# Nanobody design against a Streptomyces winged helix-turn-helix regulator

The target is a winged helix-turn-helix transcriptional regulator from an unclassified Streptomyces.

Target sequence: MTQETGPVPSVLDPEHPPPGEQPPDLDHCREIHETLTILGDRWSLIIIGQLRDRRLRFGELQRAASGISQRMLTLTLRRLEREGLIARTAYAAVPPRVEYSLTEVGSALLGPALELGRWADTHLDTIRVSRRHYDERLPE

Starting nanobody (VHH), numbered sequentially along the chain: QVQLVESGGGLVQAEGSLRLSCLVSGDISSYIEMGWYRQAPGKQREFVARIWNDGSIDYADSVRGRFTISKDNSKKTLYLQMGSLQPEDTAVYYCRLLSFAEYWGQGTQVTVSS

Predicted complex (target, then binder):
Amino acid sequence: MTQETGPVPSVLDPEHPPPGEQPPDLDHCREIHETLTILGDRWSLIIIGQLRDRRLRFGELQRAASGISQRMLTLTLRRLEREGLIARTAYAAVPPRVEYSLTEVGSALLGPALELGRWADTHLDTIRVSRRHYDERLPE
Amino acid sequence: QVQLVESGGGLVQAEGSLRLSCLVSGDISSYIEMGWYRQAPGKQREFVARIWNDGSIDYADSVRGRFTISKDNSKKTLYLQMGSLQPEDTAVYYCRLLSFAEYWGQGTQVTVSS
């Protein structure tokens, strides 16, 4: 009986799933992880925040994201566009006009990002103490 | 840690003026925007005005032409100059700062009597 040691392992044993179940898809997990790295990229989050409820041109973004180089802004915008988080819109005008804006998916990322930032801020002192204790175990 | 403290609320007659202040404690050298929101009894909190770190300013349509947002970096203070106040402007006004996280003040009551 609780000799459920054998029968239940199929629910909890990913190496031997019961027939009809599949093990975790490691490629899918890798892709989720890669997507989440945007949350750790400072410039990506800053650019997304600057585009909330407005459209900006390249120069306006560079001024709003104080300290970003032209090269880094270019790379960040390409990444965000590739991930489907921003849209690049070119207007037929004189001079030519290109604007950046959030997509629906990009806008949806703001909430989760701010919650994670709040978590980090709330626990920062605890994390600092942990880092210091770890570092104090190292030889000088 | 960032803290926001509002002041300047009170009771004022219609067509009157008030100036709200929001003192920011801490050194916020990198922020995205600061702003004012308000919440009237029984309603959801609504946007009033914001100033982006690049100096750009947005206002809600309901306050356009009557309210002016500004900041003084040396005093670490955000302001909302409210003119031509109407009873519909009665609400608790909140200061908000957006950076890596979202910060709110405790709010200051503004009451406009007819």
């Amino acid at each position: 009986m609780t000799q459920e040691t054998g029968p239940v392992p199929s629910v909890l044993d990913p190496e031997h799933p019961p027939p009809g179940e599949q093990p975790p898809d490691l490629d899918h997990c890798r892709e989720i992880h890669e997507t989440l790295t945007i949350l750790g990229d400072r410039w990506s989050l800053i650019i997304i925040g600057q585009l909330r409820d407005r459209r900006l041109r390249f120069g306006e973004l560079q001024r709003a994201a104080s300290g970003i180089s032209q090269r880094m802004l270019t790379l960040t915008l390409r990444r965000l566009e590739r991930e489907g988080l921003i849209a690049r819109t070119a207007y037929a005008a004189v001079p030519p006009r290109v604007e950046y804006s959030l997509t629906e998916v990009g806008s949806a990322l703001l909430g989760p990002a701010l919650e994670l930032g709040r978590w980090a801020d709330t626990h920062l002192d605890t994390i600092r103490v942990s880092r210091r204790h770890y570092d104090e175990r190292l030889p000088e | 840690q960032v803290q926001l403290v509002e002041s300047g609320g009170g009771l004022v007659q219609a067509e009157g003026s008030l100036r709200l202040s929001c003192l920011v404690s801490g050194d916020i050298s990198s922020y995205i925007e600061m702003g004012w929101y308000r919440q009237a009894p029984g309603k959801q909190r609504e946007f009033v005005a914001r100033i982006w770190n690049d100096g750009s300013i947005d206002y809600a349509d309901s306050v356009r032409g009557r309210f002016t947002i500004s900041k003084d970096n040396s005093k670490k203070t955000l302001y909302l100059q409210m003119g031509s106040l109407q009873p519909e402007d009665t609400a608790v006004y909140y200061c908000r700062l957006l950076s890596f996280a979202e910060y709110w003040g405790q709010g200051t009551q503004v009451t406009v009597s007819s």

All structures and outcomes here are computed rather than measured, so every effect on binding is a prediction.

## CDR1, CDR3 and the target's helices

The first step mutates the binder with Ile32→Asp, Arg96→Leu and Ser99→Asp. It ranks far worse than the starting design and cannot be placed reliably on the target. Ile32 in CDR1 originally rests against target Gly49 and Gln50, while in CDR3, Arg96 lies near target Arg52 and Ser99 grazes target Leu114. Two new carboxylates may be costly to shield from water at these uncharged spots.

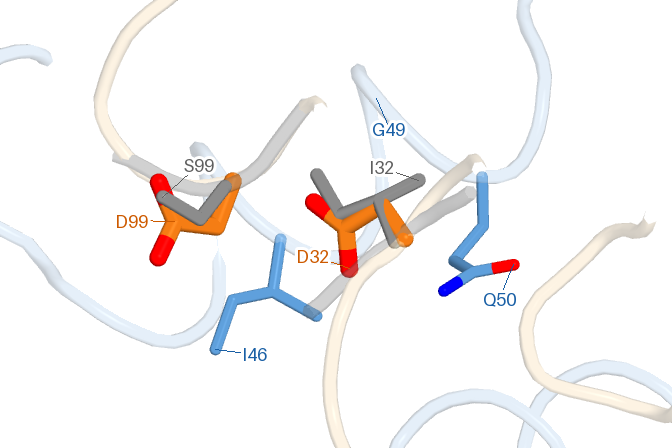
Ile32→Asp and Ser99→Asp are laid onto the earlier pose, with old side chains gray, new ones orange, and target Ile46, Gly49 and Gln50 blue. These views use one predicted model apiece and draw its polar contacts as dashes; the text follows the consensus of the predictions, so the two can differ.

With Asn53→Ile, Leu98→Pro and Glu102→Asp, the predicted effect is strongly negative, and no dependable complex emerges. Isoleucine lacks the amide that suits Asn53 to hydrogen bonding with target Gln50 and the backbone of target Ala64. Proline may distort CDR3, where Leu98 meets target Leu114 and the Glu102 backbone bonds to target Arg118.

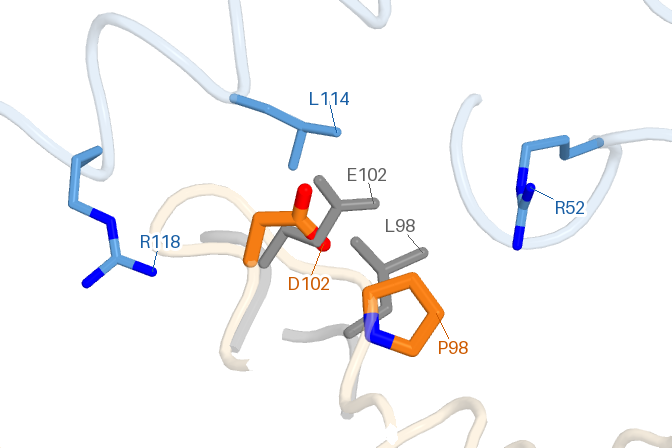
Glu102→Asp and Leu98→Pro are overlaid on the earlier pose beside target Arg52, Leu114 and Arg118.

Trp52→Glu, Phe100→Asn and Ala101→Asp together rank far worse, leaving the binder's position uncertain. Trp52 in CDR2 normally covers target Gln50, Arg52 and Arg54, Phe100 leans on target Asp121, and Ala101 fits against target Gly117 and Arg118. Acids look complementary to those arginines, but charge apparently cannot replace the lost packing.

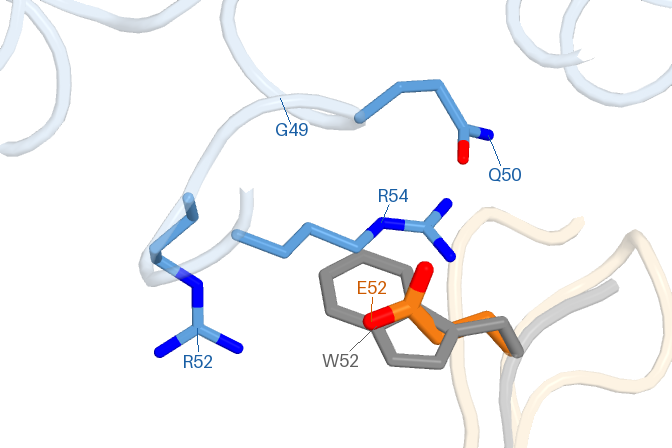
Trp52→Glu is shown on the earlier pose with target Gln50, Arg52 and Arg54.

The step combining Ser30→Ile, Glu33→Ala and Ala101→Gly also ranks far worse, without a trustworthy pose. Ser30 has no lasting contact to lose, but Glu33 gives up a salt bridge to target Arg52. Glycine also removes the methyl group beside target Gly117 and Arg118 and may loosen CDR3.

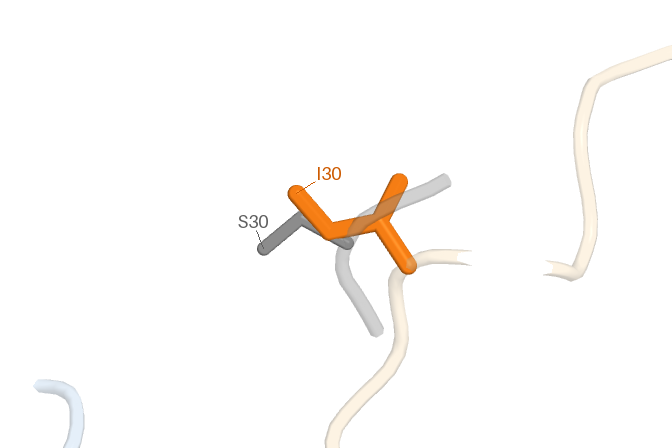
Ser30→Ile appears on the earlier pose, with no target residue close enough to draw.

## CDR2, CDR3 and the target's charged loop

Trp52→Ile, Asp54→Glu and Ala101→Phe have a large negative predicted effect, and the model finds no convincing placement. The broad ring against the target loop is gone, and the acid that pairs with target Arg54 is lengthened. Phenylalanine may also be too bulky for the space by target Gly117 and Arg118.

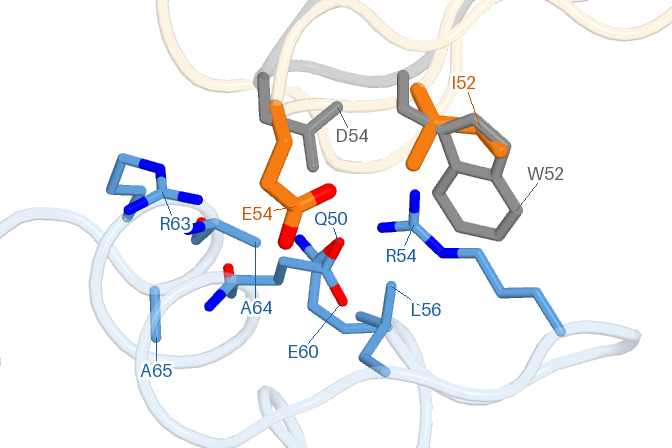
Trp52→Ile and Asp54→Glu are laid onto the earlier pose near target Gln50, Arg54 and Ala64.

Next come Asp54→Thr, Leu98→Ile and Ser99→Asn. The design ranks better, and all three mutations enter the running best. Thr54 trades the salt bridge with target Arg54 for packing against target Ala64. Ile98 only brushes target Arg52 and Leu114, and Asn99 has no persistent contact. Elsewhere, Ile32 loosens from target Gly49 and Gln50, and Phe100 from target Asp121. Threonine's methyl group plausibly suits the small, nonpolar alanine, but with so much lost, the contacts do not really explain the gain.

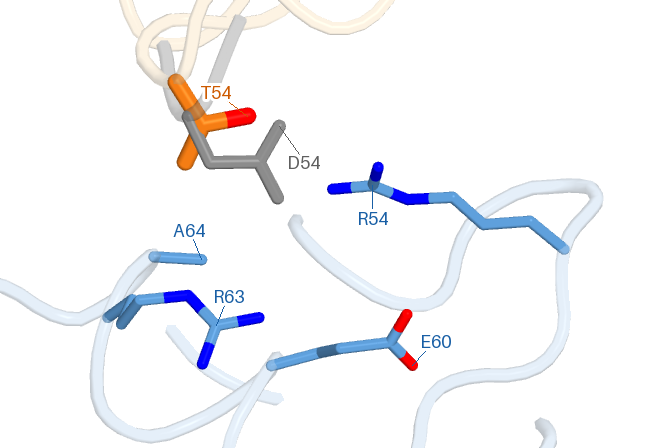
Asp54→Thr is shown with target Arg54, Glu60, Arg63 and Ala64.

Arg50→Thr with Asn53→Asp ranks far worse than this running best and yields no reliable pose. Removing binder Arg50 should ease repulsion from target Arg52, but it sacrifices a salt bridge to target Asp53. Aspartate also lacks the side-chain donor that Asn53 probably offers the backbone of target Ala64.

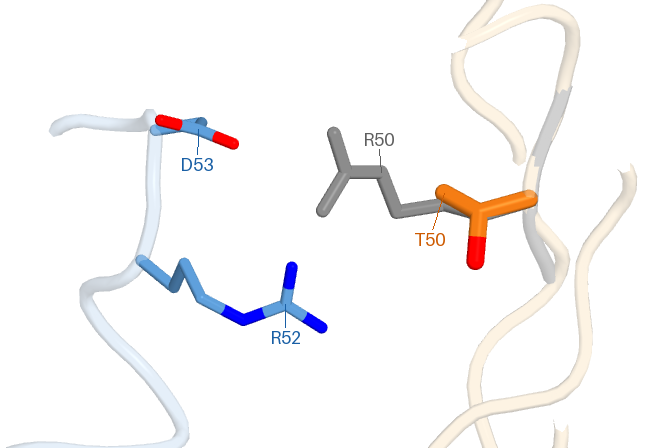
Arg50→Thr is overlaid on the earlier pose beside target Arg52 and Asp53.

For Trp52→His, Asn53→Ala and Ile98→Phe, the predicted effect is strongly negative, and the complex is poorly defined. Histidine offers the target loop less surface, and alanine's side chain cannot hydrogen bond to target Gln50 or Ala64. Phenylalanine adds bulk where Ile98 makes only light contact, without rescuing the combination.

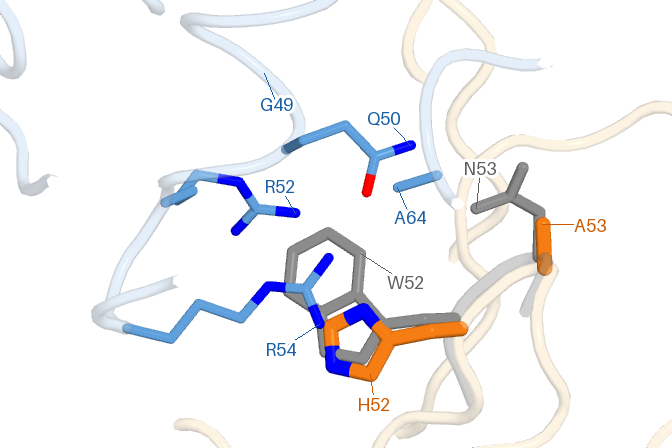
Trp52→His and Asn53→Ala appear on the earlier pose with target Gln50, Arg52, Arg54 and Ala64.

A variant carrying Glu33→Ala, Asn99→Ser and Ala101→Phe ranks far worse and has no credible placement. Serine merely restores the starting residue at a position with little contact. The likelier causes are the lost salt bridge to target Arg52 and crowding near target Gly117 and Arg118.

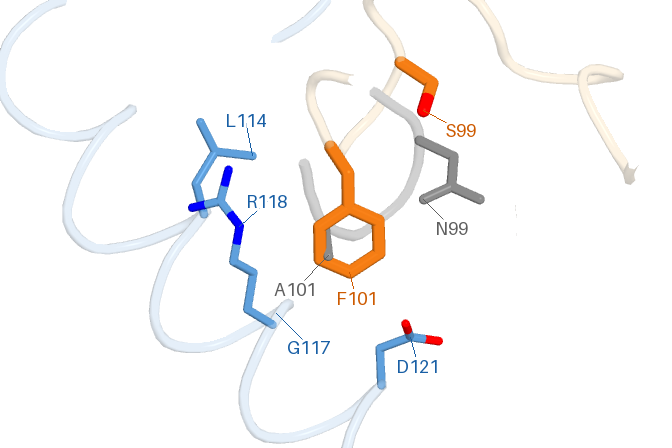
Ala101→Phe and Asn99→Ser are shown with target Leu114, Gly117, Arg118 and Asp121.

Trp52→Tyr, Ile98→Glu and Glu102→Tyr give a large negative predicted effect, with the pose unresolved. Ile98 and Glu102 both lie by target Leu114, so this step brings a new charge and a large ring to that nonpolar side chain. Either could matter as much as the smaller aromatic in CDR2.

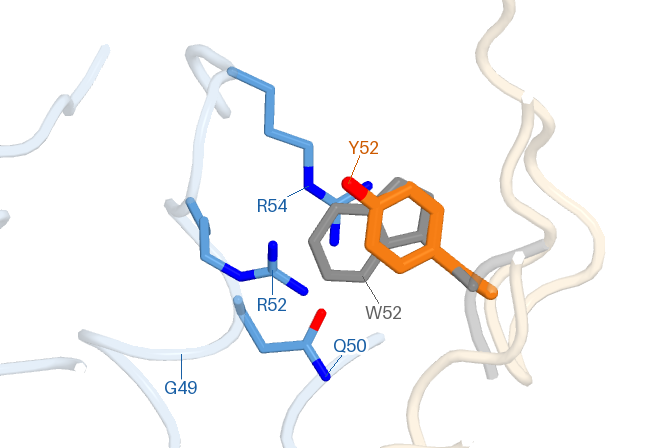
Trp52→Tyr is laid onto the earlier pose near target Gln50, Arg52 and Arg54.

## Contacts around target Asp121 and Gln50

With Ile32→Asn, Phe100→Tyr and Tyr103→Trp, the design ranks better and becomes the running best. Where Phe100 only skims target Leu114 and Gly117, Tyr100 settles against target Gly117 and Asp121 and hydrogen bonds to the latter. Trp103 gives up Tyr103's hydrogen bond to that aspartate, but still lies against it and now reaches target Arg118. Asn32, like the isoleucine before it, just grazes target Gln50. The gain plausibly comes from the two aromatics, one supplying a hydroxyl to the carboxylate and the other a wider surface, though neither is tested alone.

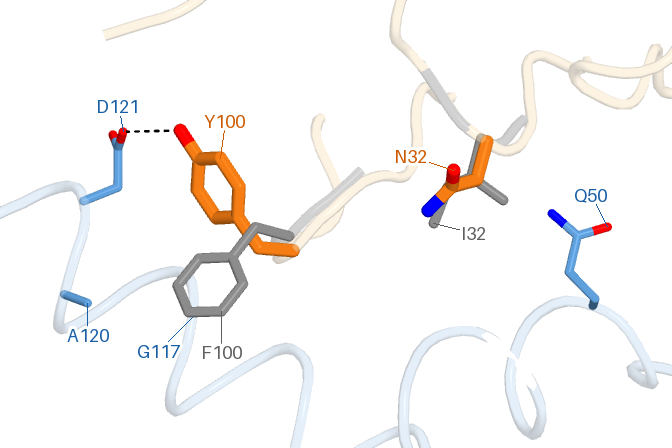
Phe100→Tyr and Ile32→Asn are shown with target Gln50, Gly117, Ala120 and Asp121.

Asn32→Gly, Ala101→Pro and Glu102→Gln rank far worse, and the binder has no settled position. In the running best, Ala101 touches target Arg118 and the adjacent Glu102 backbone bonds to it. Proline may disturb that geometry, while glutamine removes a negative charge near the arginine and glycine may make CDR1 more flexible.

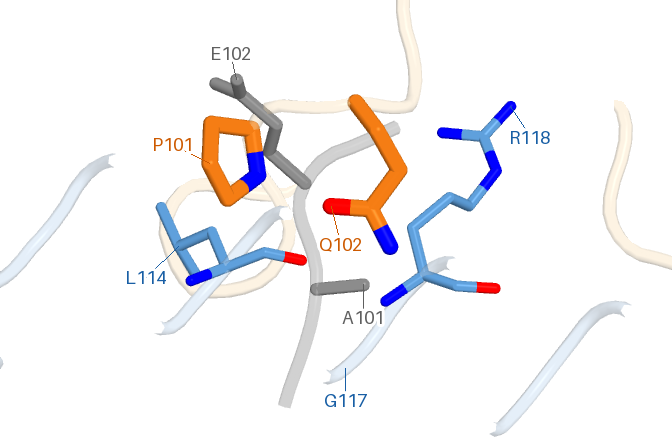
Ala101→Pro and Glu102→Gln are overlaid on the earlier pose with target Leu114, Gly117 and Arg118.

The predicted effect of Asn53→Ser, Tyr100→Phe and Ala101→Leu is strongly negative, and the binder shifts. Ser53 leaves target Gln50 and bonds to the target backbone at Arg63, Ala64 and Ser66. Phe100 leaves target Gly117 and Asp121 for a backbone hydrogen bond to target Arg52, while Leu101 spreads over target Leu114, Gly117, Arg118 and Asp121. Asn32 picks up target Ile46 and Ala64, Glu33 switches from target Arg52 to Arg54, and binder Arg50 loses its salt bridge. The new contacts apparently do not compensate for the arrangement they replace.

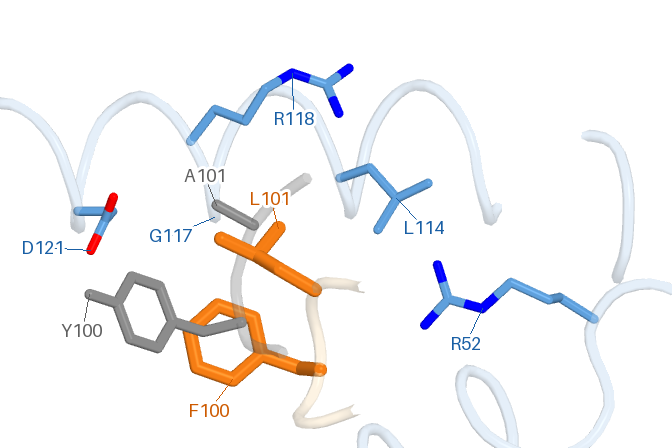
Tyr100→Phe and Ala101→Leu appear with target Arg52, Leu114, Gly117, Arg118 and Asp121.

Trp52→Phe and Ile98→Leu rank far worse, with no dependable pose. Binder position 98 is already leucine in the starting design, where it meets target Leu114, so suspicion falls on Trp52→Phe. A phenyl ring may be too small to span target Gln50 and Arg54 as the indole does.

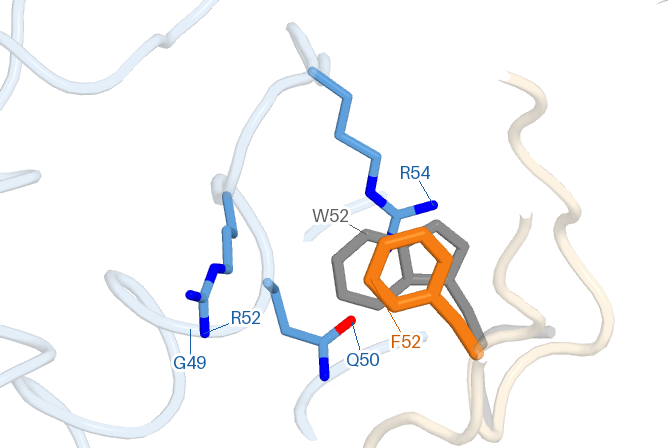
Trp52→Phe is shown beside target Gly49, Gln50, Arg52 and Arg54.

Combining Thr54→Ser, Tyr100→Val and Ala101→Pro has a large negative predicted effect and leaves the placement doubtful. Serine drops a methyl group beside target Ala64, and valine has neither the ring nor the hydroxyl that engages target Asp121. Proline may again strain CDR3 near target Arg118.

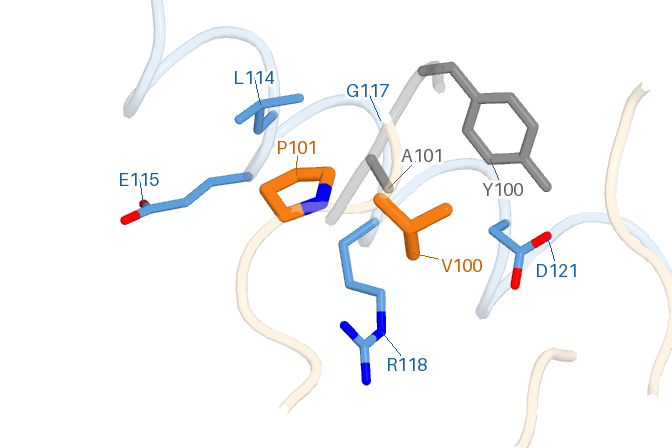
Tyr100→Val and Ala101→Pro are laid onto the earlier pose near target Gly117, Arg118 and Asp121.

## Target Arg52 and the neighboring helices

For Ser29→Gly and Arg96→Leu, the predicted effect is positive, and both mutations join the running best. Binder position 29 has no stable target contact before or after. Leu96 has none either, but it removes a positive charge close to target Arg52, which now forms a hydrogen bond with the binder's framework Tyr37. Relief of repulsion is the likely explanation, although the glycine may contribute. This also suggests that the aspartates were the problem when Arg96→Leu appeared in the first step.

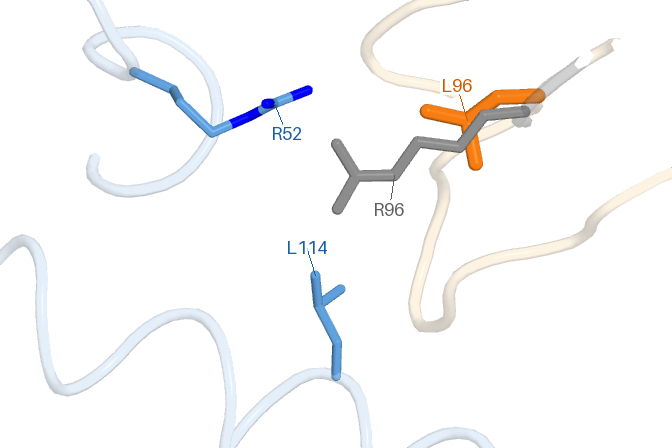
Arg96→Leu is shown with target Arg52 and Leu114.

Ser30→Phe, Asn32→Leu and Leu96→Arg rank worse, so the running best stands. Phe30 gains contact with target Ile46, and Leu32 rests on target Gly49 and Gln50, but the hydrogen bond that Asn32 by now makes to that glutamine disappears. Arg96 again sits near target Arg52, Tyr37 loses its bond there, and Glu102 comes away from target Leu114. The added nonpolar contact seems insufficient to offset these losses and the renewed repulsion.

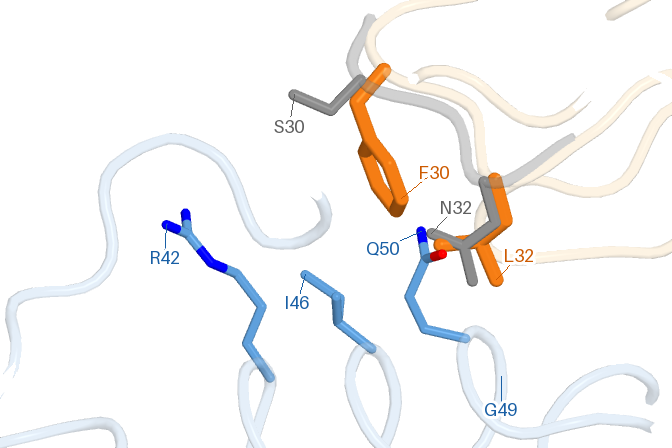
Asn32→Leu and Ser30→Phe appear with target Arg42, Ile46, Gly49 and Gln50.

Asn32→Lys, Tyr100→Leu and Ala101→Pro rank far worse and produce no reliable complex. Lysine replaces the hydrogen-bond partner of target Gln50 with a positive charge near an arginine-rich loop. Leucine cannot reproduce the tyrosine's bond to target Asp121, and proline may reshape the backbone by target Arg118. Any of these could contribute.

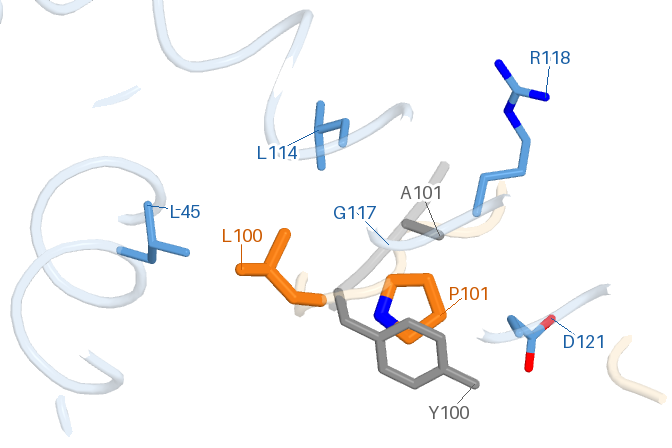
Tyr100→Leu and Ala101→Pro are shown with target Leu45, Leu114, Gly117, Arg118 and Asp121.

## The whole interface

The best design overall carries Ser29→Gly, Ile32→Asn, Asp54→Thr, Arg96→Leu, Leu98→Ile, Ser99→Asn, Phe100→Tyr and Tyr103→Trp. It ranks far better than the start, and its interface is predicted with confidence.

Final sequence: QVQLVESGGGLVQAEGSLRLSCLVSGDIGSYNEMGWYRQAPGKQREFVARIWNTGSIDYADSVRGRFTISKDNSKKTLYLQMGSLQPEDTAVYYCLLINYAEWWGQGTQVTVSS

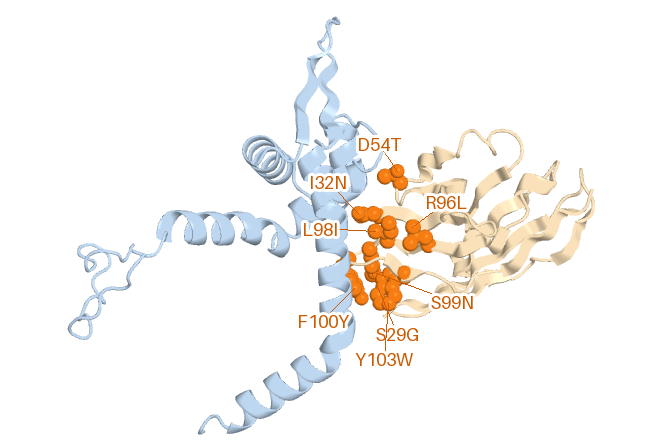
The final complex shows the target in pale blue and the binder in pale orange, with side chains that differ from the start as orange spheres.

At the target's charged loop, the predictions favor an acid at binder position 33 and Tyr37 to meet target Arg52, an uncharged residue such as leucine at 96, and Arg50 to pair with target Asp53. Alongside, they favor the large ring of Trp52 across target Gln50 and Arg54, the amides of Asn32 and Asn53 bonding to target Gln50, and a small, neutral Thr54 against target Ala64.

Along the target helix from Leu114 to Asp121, they favor Ile98 and Glu102 against the leucine, a small Ala101 and the Glu102 backbone at target Arg118, a hydrogen-bonding tyrosine at binder position 100, and a broad tryptophan at 103.

The predictions argue against replacing binder Trp52, even with another aromatic, and against changing Glu33, Asn53 or Ala101, since every variant that does so ranks far worse. They also disfavor proline at binder positions 98 and 101, a charge at 32, and a positive charge at 96. Every step changes several residues at once, so these preferences remain inferences from combinations.